The binder, a nanobody, covers a mostly helical surface on a phage protein from Paenibacillus, where acidic side chains lie among hydrophobic ones and a few loop residues.

Target sequence: MGKLTDLDEAIFDYEGEHGRIPEKVIVSIKYFNELIKDPKARQAVILSHDGSLTIMGIPCEKKPKQTEDYIFE

Starting nanobody: QVQLVESGGGLVQAGGSLRLSCAASGNLPSRFIIGWYRQTPGSQRELVATIFVRDGDYAGNTNYVDSVKGRFTISGDNAKNTVYLQMSSLKPEDTAVYYCNLAYRYRFSVERYDYWGQGTQVTVSS

The two are predicted to dock like this:
């Protein structure tokens, strides 16, 4: 499965647990770099002028020391 | 194009049991979440329990809020496209209008679609 597909499934799981989509996705640097190698996944990533980042429309942070691929808030 | 029909609410003594039903019909998506929510006057709707449905299979993962764990059970019937909330050891604090929700989104989109039932009143007397 692709990196974007894995994230989409994880968001679905979060929705079932919390009754809403995540307000923020926190990703490892490694996961993010692997994700953007795929042209289709890059289309889901938006970096705004002010440095803010979204993935699939969800606010996203990159965290250098995170060992998990992604964490939701 | 999705309809949810709820049933099973009513008046029950504390310590008693009720089973709520939510029958889903119409153009059901391939993956979705059925959730039971409850609401008291002056409060926001609160999630109670969820069950994941993929490709008509209602044996997916379930989740519960802490206040109902061990007392409430969510389950489904594939043949009837129906989700149940079995409520046991009921307390006066469980008194609320219970709503069935069907939520889904397309893959790779955060645009969420929700369908709601009409609600069914559960009243637990002391």
């Amino acid at each position: 499965m692709g990196k974007l597909t894995d994230l989409d499934e994880a968001i679905f799981d979060y929705e079932g647990e919390h009754g809403r989509i995540p307000e923020k996705v926190i990703v490892s640097i490694k996961y993010f770099n692997e994700l953007i190698k795929d042209p289709k996944a890059r289309q889901a990533v938006i970096l705004s002028h002010d440095g803010s980042l979204t993935i699939m429309g969800i606010p996203c942070e990159k965290k250098p020391k995170q060992t998990e691929d992604y964490i939701f808030e | 194009q999705v309809q949810l029909v709820e049933s099973g609410g009513g008046l029950v003594q504390a310590g008693g049991s009720l089973r709520l039903s939510c029958a889903a019909s119409g153009n059901l998506p391939s993956r979705f979440i059925i959730g039971w929510y409850r609401q008291t006057p002056g409060s926001q709707r609160e999630l109670v329990a969820t069950i994941f449905v993929r490709d008509g299979d209602y044996a997916g993962n379930t989740n519960y809020v802490d206040s109902v764990k061990g007392r409430f059970t969510i389950s489904g019937d594939n043949a009837k496209n129906t989700v149940y909330l079995q409520m046991s050891s009921l307390k006066p604090e469980d008194t609320a209008v219970y709503y069935c929700n069907l939520a889904y989104r397309y893959r790779f989109s955060v645009e969420r679609y929700d369908y709601w039932g009409q609600g069914t009143q559960v009243t637990v007397s002391s």

All structures here, and all gains, losses and ties, are computed rather than measured. Numbering runs sequentially along each chain, not by an antibody scheme. Mutations are always in the binder, and each variant is built on and compared with the best design so far.

What does Tyr106→Glu do in CDR3, where the tyrosine has no steady contact with the target? The variant ranks far higher and becomes the best design so far. Glu106 only grazes target Asp8, and several contacts shift elsewhere, but none clearly explains the gain.

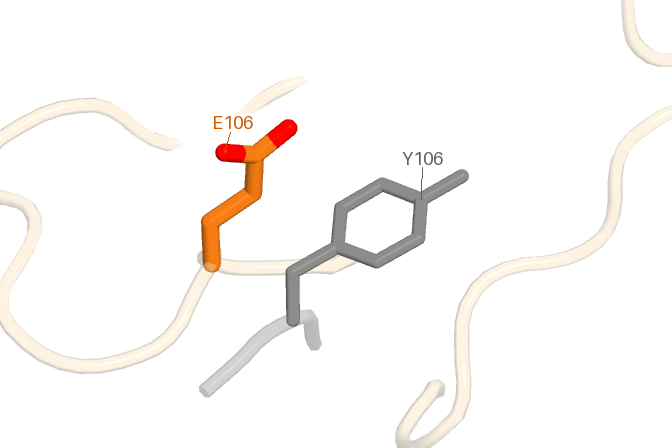
Tyr106→Glu is shown with the old side chain gray and the new one orange; target residues, blue in these close-ups, are too distant to be drawn here. In every panel, a dashed line is a polar contact in that particular model; the text follows the consensus of the predictions, so the two can differ.

How do Arg31→His and Val110→Ile fare together? Arg31, in CDR1, forms salt bridges with target Asp8 and Glu9 and rests on Phe12, while Val110, in CDR3, touches target Ala44 and Met56. Predicted binding is much weaker. His31 keeps only Phe12, Ile110 moves to target Ile46 and Gly57, and binder Arg54 loses its salt bridges too. Lost charge pairing is a likely cause.

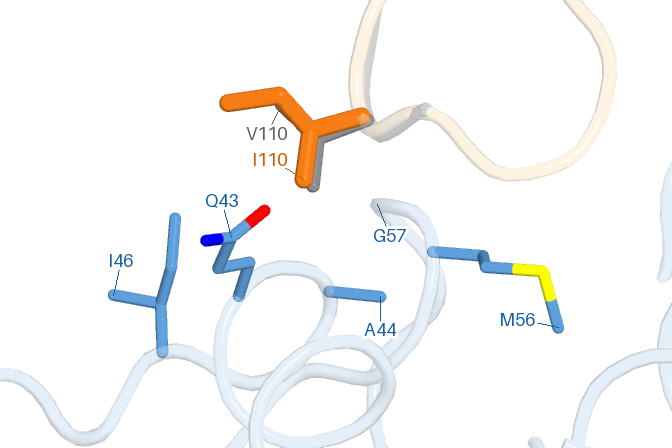
Val110→Ile is shown with target Gln43, Ala44, Ile46, Met56 and Gly57.

What follows from Arg107→Ala and Arg112→Met? These CDR3 arginines pair with target acids, the first with Asp8 and Glu9 and the second with Glu15. The variant ranks far lower. Neither replacement holds a firm contact, and removing two positive charges probably suits this acidic surface poorly.

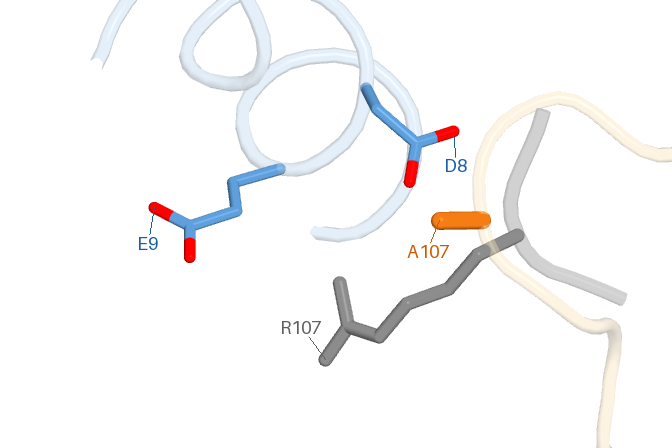
Arg107→Ala is shown with target Asp8 and Glu9.

What about Ser109→Thr, at a CDR3 residue that just brushes target Met56? The predicted effect is negative. Thr109 meets target Gln43, while binder Phe108 leaves Gln43 and gains a backbone hydrogen bond to Ala44. These exchanges offer no clear explanation.

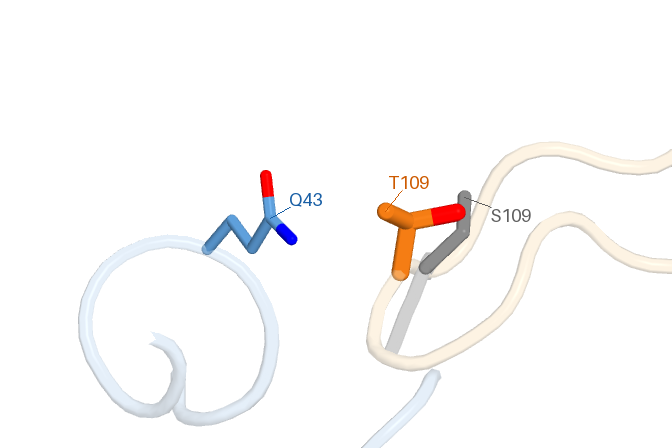
Ser109→Thr is shown with target Gln43.

How does the design respond to Phe52→Asn with Val110→Asn? Phe52, in CDR2, lies against target Phe12, Glu15 and Gly16, and Val110 against Ala44 and Met56. The variant outperforms in silico, and both mutations are carried forward. Asn52 keeps Phe12, Asn110 touches target Gly57, and binder Thr50 gains a hydrogen bond to the target's Gly16 backbone. A smaller residue at 52 may let its neighbours settle closer, though neither mutation is tested alone.

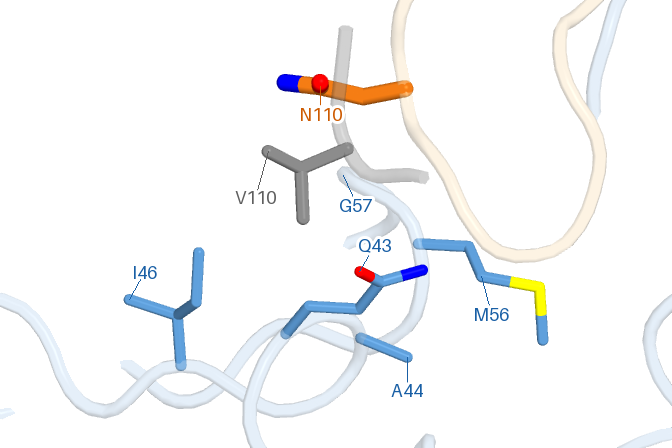
Val110→Asn is shown with target Gln43, Ala44, Ile46, Met56 and Gly57.

What happens with Arg31→Lys and Arg105→Lys? Arg31 pairs with target Asp8 and Glu9. Arg105, in CDR3, bridges Asp8 and Glu15, hydrogen-bonds to the Asp8 backbone and touches Ile11. This is a much poorer predicted binder. Lys31 retains the arginine's contacts, but Lys105 keeps only the Asp8 salt bridge. Arginine's broad, branched tip may reach several partners in a way that lysine's single amine cannot.

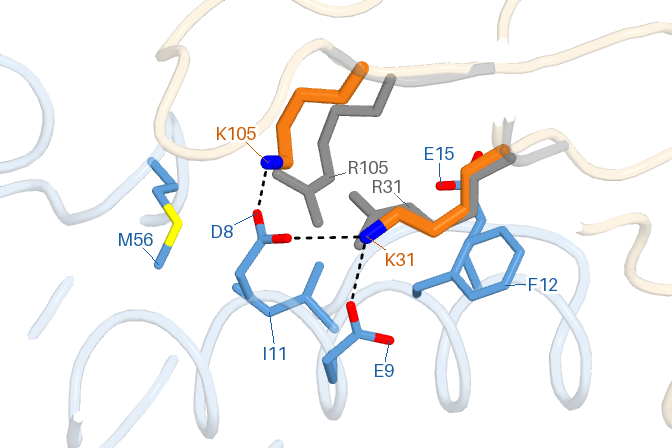
Arg105→Lys and Arg31→Lys are shown with target Asp8, Glu9, Ile11, Phe12 and Glu15.

Where do Phe108→Trp and Asn110→Ile lead? Phe108, in CDR3, nestles against target Leu4, Thr5, Asp8 and Lys40 and makes a backbone hydrogen bond with Asp8, while Asn110 touches Gly57. The variant ranks lower. Trp108 keeps the packing but loses the hydrogen bond, and Ile110 adds target Met56. The larger ring may displace the backbone, although either mutation could be responsible.

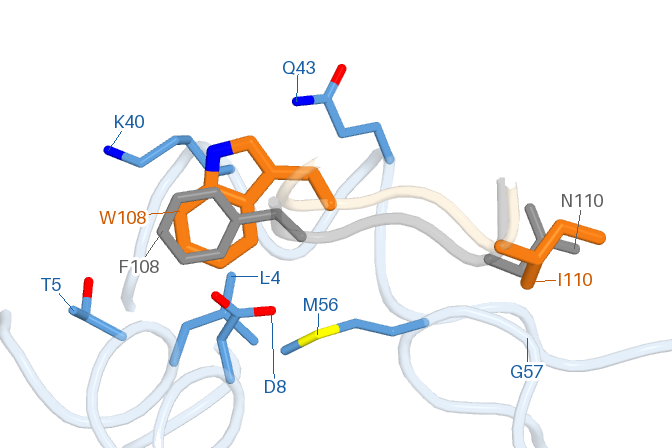
Phe108→Trp and Asn110→Ile are shown with target Leu4, Thr5, Asp8, Lys40, Met56 and Gly57.

What is the effect of Arg107→Lys, where the arginine now pairs only with target Glu9? Predicted binding is about the same, and Arg107 stays. Lys107 gives up the salt bridge and merely skims target Asp8, suggesting that this bridge is dispensable, at least while the positive charge remains.

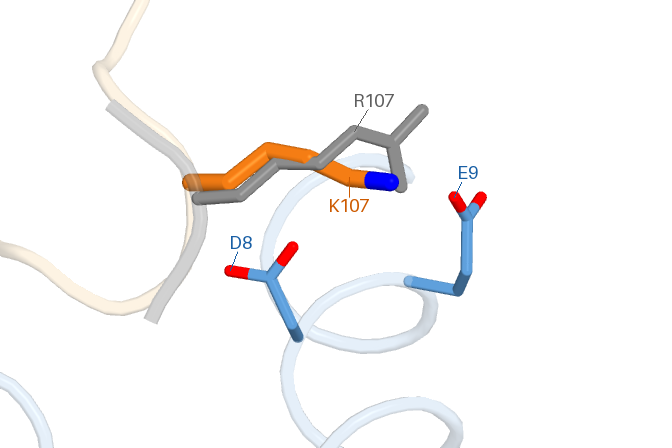
Arg107→Lys is shown with target Asp8 and Glu9.

How do Arg105→Gln and Arg112→Ser compare? Both arginines pair with target Glu15, Arg105 also holds Asp8 and Ile11, and Arg112 touches Ile21. The variant underperforms by a wide margin in silico. Gln105 makes a backbone hydrogen bond with Glu15 and touches Ile21, Ser112 has no lasting contact, and binder Phe108 loses its hydrogen bond to Asp8. Neutral side chains apparently cannot make up for the lost salt bridges.

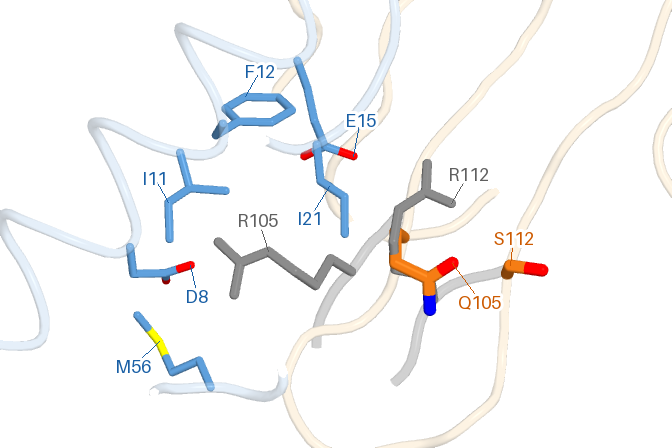
Arg105→Gln and Arg112→Ser are shown with target Asp8, Ile11, Glu15 and Ile21.

What comes of Phe32→Ile, at a CDR1 residue in faint contact with target Phe12? The predicted effect is neutral, and the mutation is not kept. Ile32 is just as peripheral, which probably explains the tie.

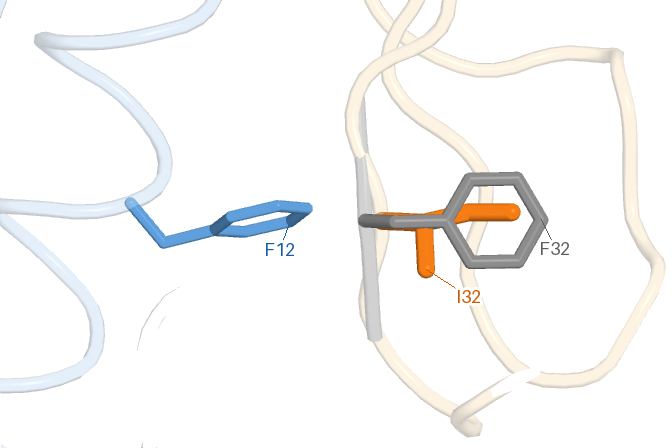
Phe32→Ile is shown with target Phe12.

And what of Phe108→Val, replacing the ring that sits against target Leu4, Thr5, Asp8 and Lys40? Predicted binding is far weaker. Val108 leaves all four for target Gln43 and Ala44, and binder Thr50 and Arg105 lose their hydrogen bonds to the target backbone. Valine seems too small to fill the ring's place and steady the interface.

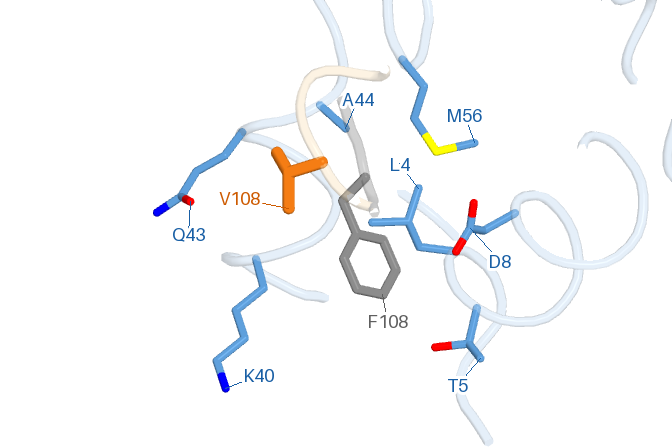
Phe108→Val is shown with target Leu4, Thr5, Asp8, Lys40, Gln43 and Ala44.

What does Arg31→Glu do, given the arginine's salt bridges to target Asp8 and Glu9? The predicted effect is strongly negative. Glu31 still touches target Phe12 but puts a negative charge near Asp8, so attraction has probably become repulsion.

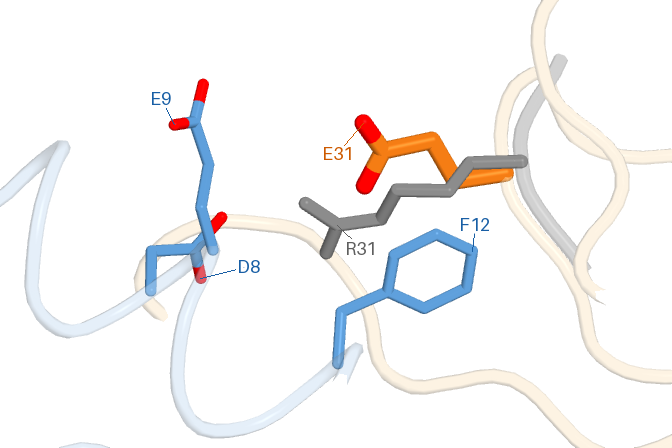
Arg31→Glu is shown with target Asp8, Glu9 and Phe12.

How does Arg105→Ala fare, at the residue spanning target Asp8, Ile11 and Glu15? It ranks lower. Ala105 has no steady contact, while binder Asn110 finds hydrogen bonds to the backbone of target Gln43 and Met56. The lost arginine contacts likely outweigh these additions.

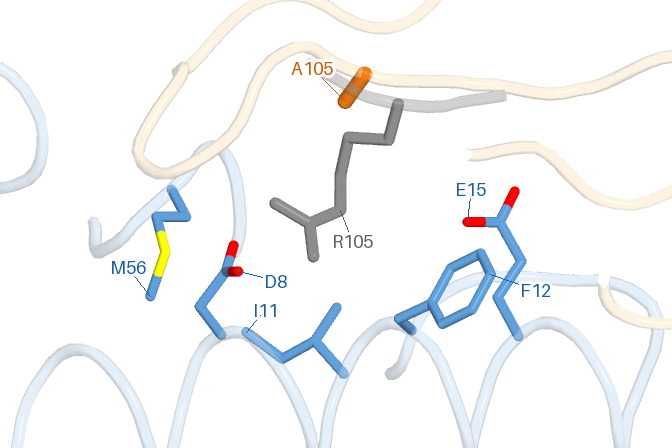
Arg105→Ala is shown with target Asp8, Ile11, Phe12 and Glu15.

What about Phe32→Gly, which removes a side chain that scarcely reaches target Phe12? The variant ranks about level, and Phe32 stays. Gly32 is also at the fringe, and a few CDR3 contacts shift. Together with the isoleucine result, this suggests that the side chain contributes little.

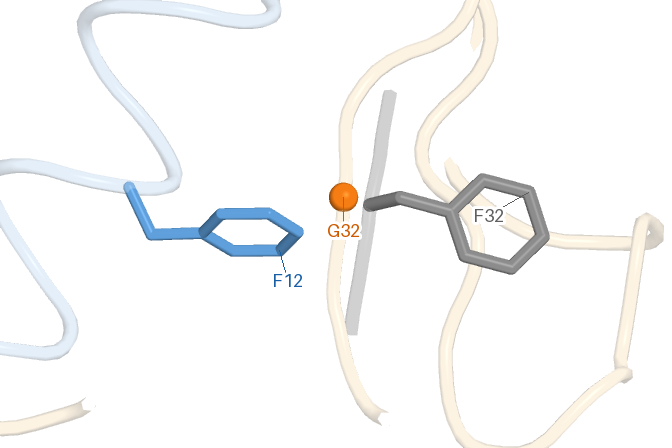
Phe32→Gly is shown with target Phe12.

What happens when Phe108→Tyr accompanies Ser109→Thr? Phe108 contacts target Leu4, Thr5, Asp8 and Lys40, and Ser109 brushes Met56. The variant is a better predicted binder and becomes the best design so far. Tyr108 preserves the ring's contacts and adds a hydrogen bond to Thr5, Thr109 remains marginal, and binder Asn110 hydrogen-bonds to the target's Gly57 backbone. Since Thr109 alone ranked lower in an earlier background, the tyrosine hydroxyl is the likelier contributor, but it is not tested separately.

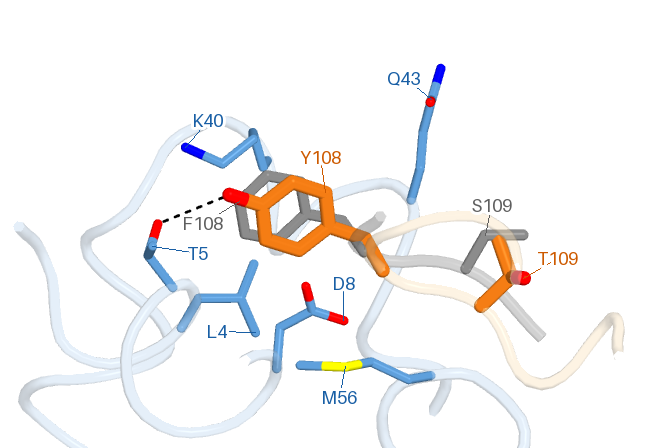
Phe108→Tyr and Ser109→Thr are shown with target Leu4, Thr5, Asp8, Lys40 and Met56.

How do Tyr108→His and Asn110→Glu perform? Tyr108 has the contacts just described, and Asn110 hydrogen-bonds to the backbone of target Met56 and Gly57. The variant ranks far lower. His108 keeps its hydrogen bonds but trades target Thr5 and Lys40 packing for Met1. Glu110 loses both hydrogen bonds, and binder Arg105 lets go of target Glu15. The smaller ring and the added negative charge may both be costly.

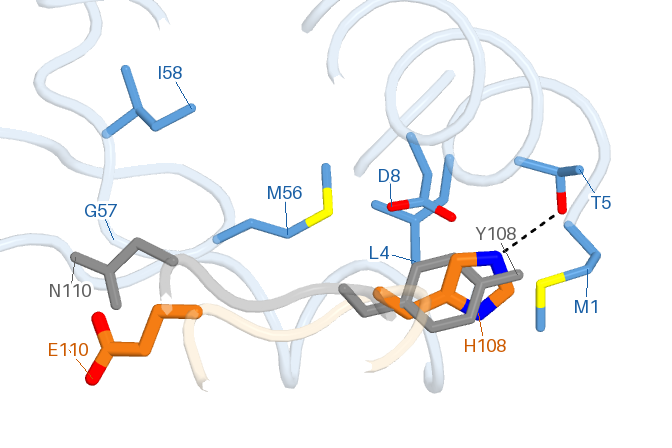
Tyr108→His and Asn110→Glu are shown with target Met1, Leu4, Thr5, Asp8, Met56 and Gly57.

What results from Arg31→Trp with Arg54→His? Arg31 and CDR2's Arg54 both rest on target Phe12 and pair with Glu9, and Arg31 also pairs with Asp8. Predicted binding is much weaker. Both new rings touch Phe12 and Trp31 also touches Glu9, but the salt bridges vanish, as does the one from binder Arg107. Packing alone appears a poor substitute for charge here.

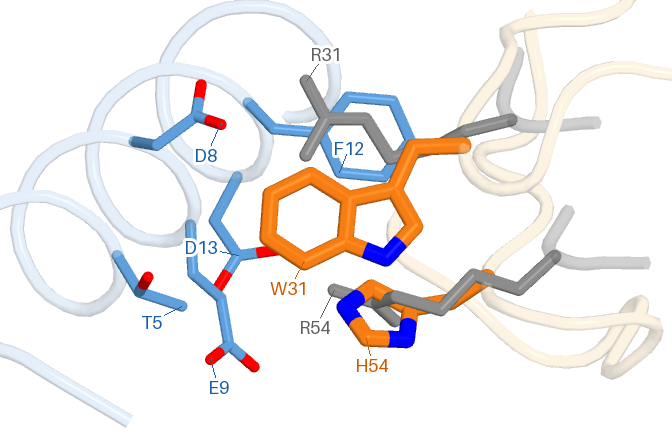
Arg31→Trp and Arg54→His are shown with target Asp8, Glu9 and Phe12.

Where do Arg54→Asp and Arg105→Tyr leave the design? Arg54 contacts target Glu9 and Phe12, and Arg105 contacts Asp8, Ile11 and Glu15. The variant underperforms heavily in silico. Asp54 hardly reaches Phe12, Tyr105 lies against target Glu15, Arg20 and Ile21, and binder Arg31 loses Glu9. The lost salt bridges on the acidic helix probably account for the drop.

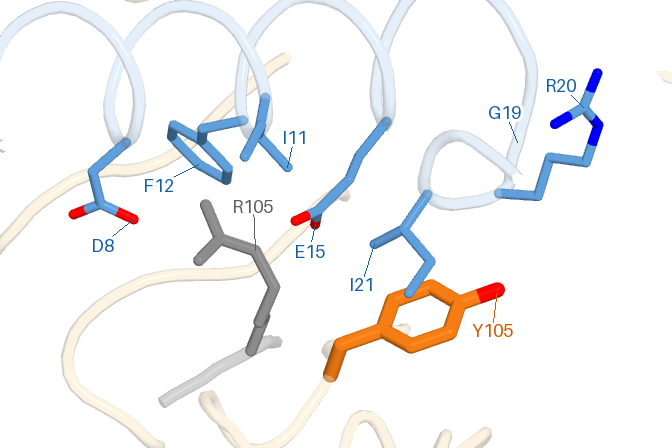
Arg105→Tyr is shown with target Asp8, Ile11, Glu15, Arg20 and Ile21.

How do Arg54→Glu and Arg105→Lys fare, replacing the same arginines that pair with target Glu9, Asp8 and Glu15? The variant is a poorer predicted binder. Glu54 only grazes target Phe12. Lys105 forms no salt bridge, instead touching target Ile11, Glu15, Ile21 and Ile58 and hydrogen-bonding to the Met56 backbone. Binder Arg31 and Arg107 also release Glu9, so weakened charge pairing is again a plausible cause.

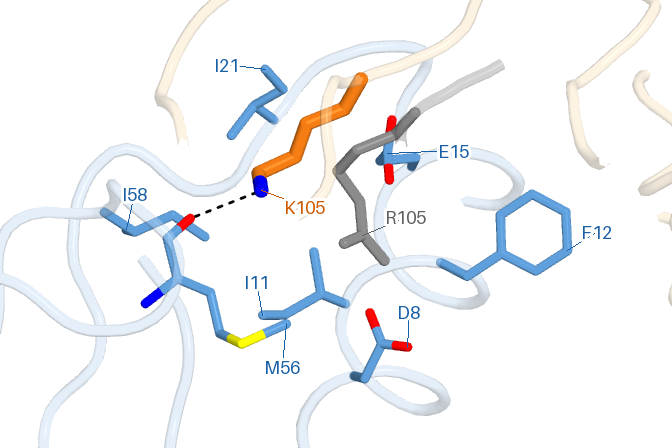
Arg105→Lys is shown with target Asp8, Ile11, Glu15, Ile21, Met56 and Ile58.

The best design overall carries Tyr106→Glu, Phe52→Asn, Val110→Asn, Phe108→Tyr and Ser109→Thr. It ranks far higher than the start, and its interface is predicted with confidence.

Final nanobody: QVQLVESGGGLVQAGGSLRLSCAASGNLPSRFIIGWYRQTPGSQRELVATINVRDGDYAGNTNYVDSVKGRFTISGDNAKNTVYLQMSSLKPEDTAVYYCNLAYRERYTNERYDYWGQGTQVTVSS

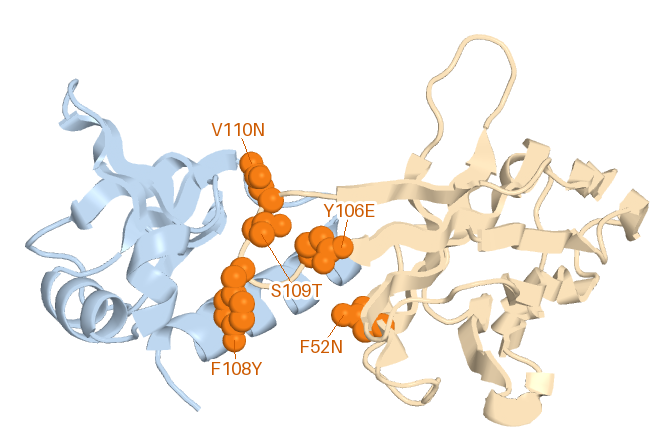
The final complex is shown with the target pale blue, the binder pale orange and the side chains that differ from the start as orange spheres.

The predictions favor a binder that meets the target's Asp8, Glu9 and Glu15 with positive charge. Arginines at binder positions 31 and 105 have the most direct support. Those at 54 and 112 add salt bridges but were changed only in pairs, and 107 tolerates lysine. Position 108 suits a phenylalanine or tyrosine ring against target Leu4, Thr5, Asp8 and Lys40, with tyrosine also hydrogen-bonding to Thr5.

Around these anchors, binder Ile33, Thr50 and Asn52 cover target Phe12 and Gly16, and Asn110 offers hydrogen bonds to the backbone at target Met56 and Gly57. Glutamate is favored at 106 for reasons the contacts leave open, while 32 is permissive. The predictions argue against an acid at 31, against removing the arginines that face the acidic helix, and against a small side chain at 108.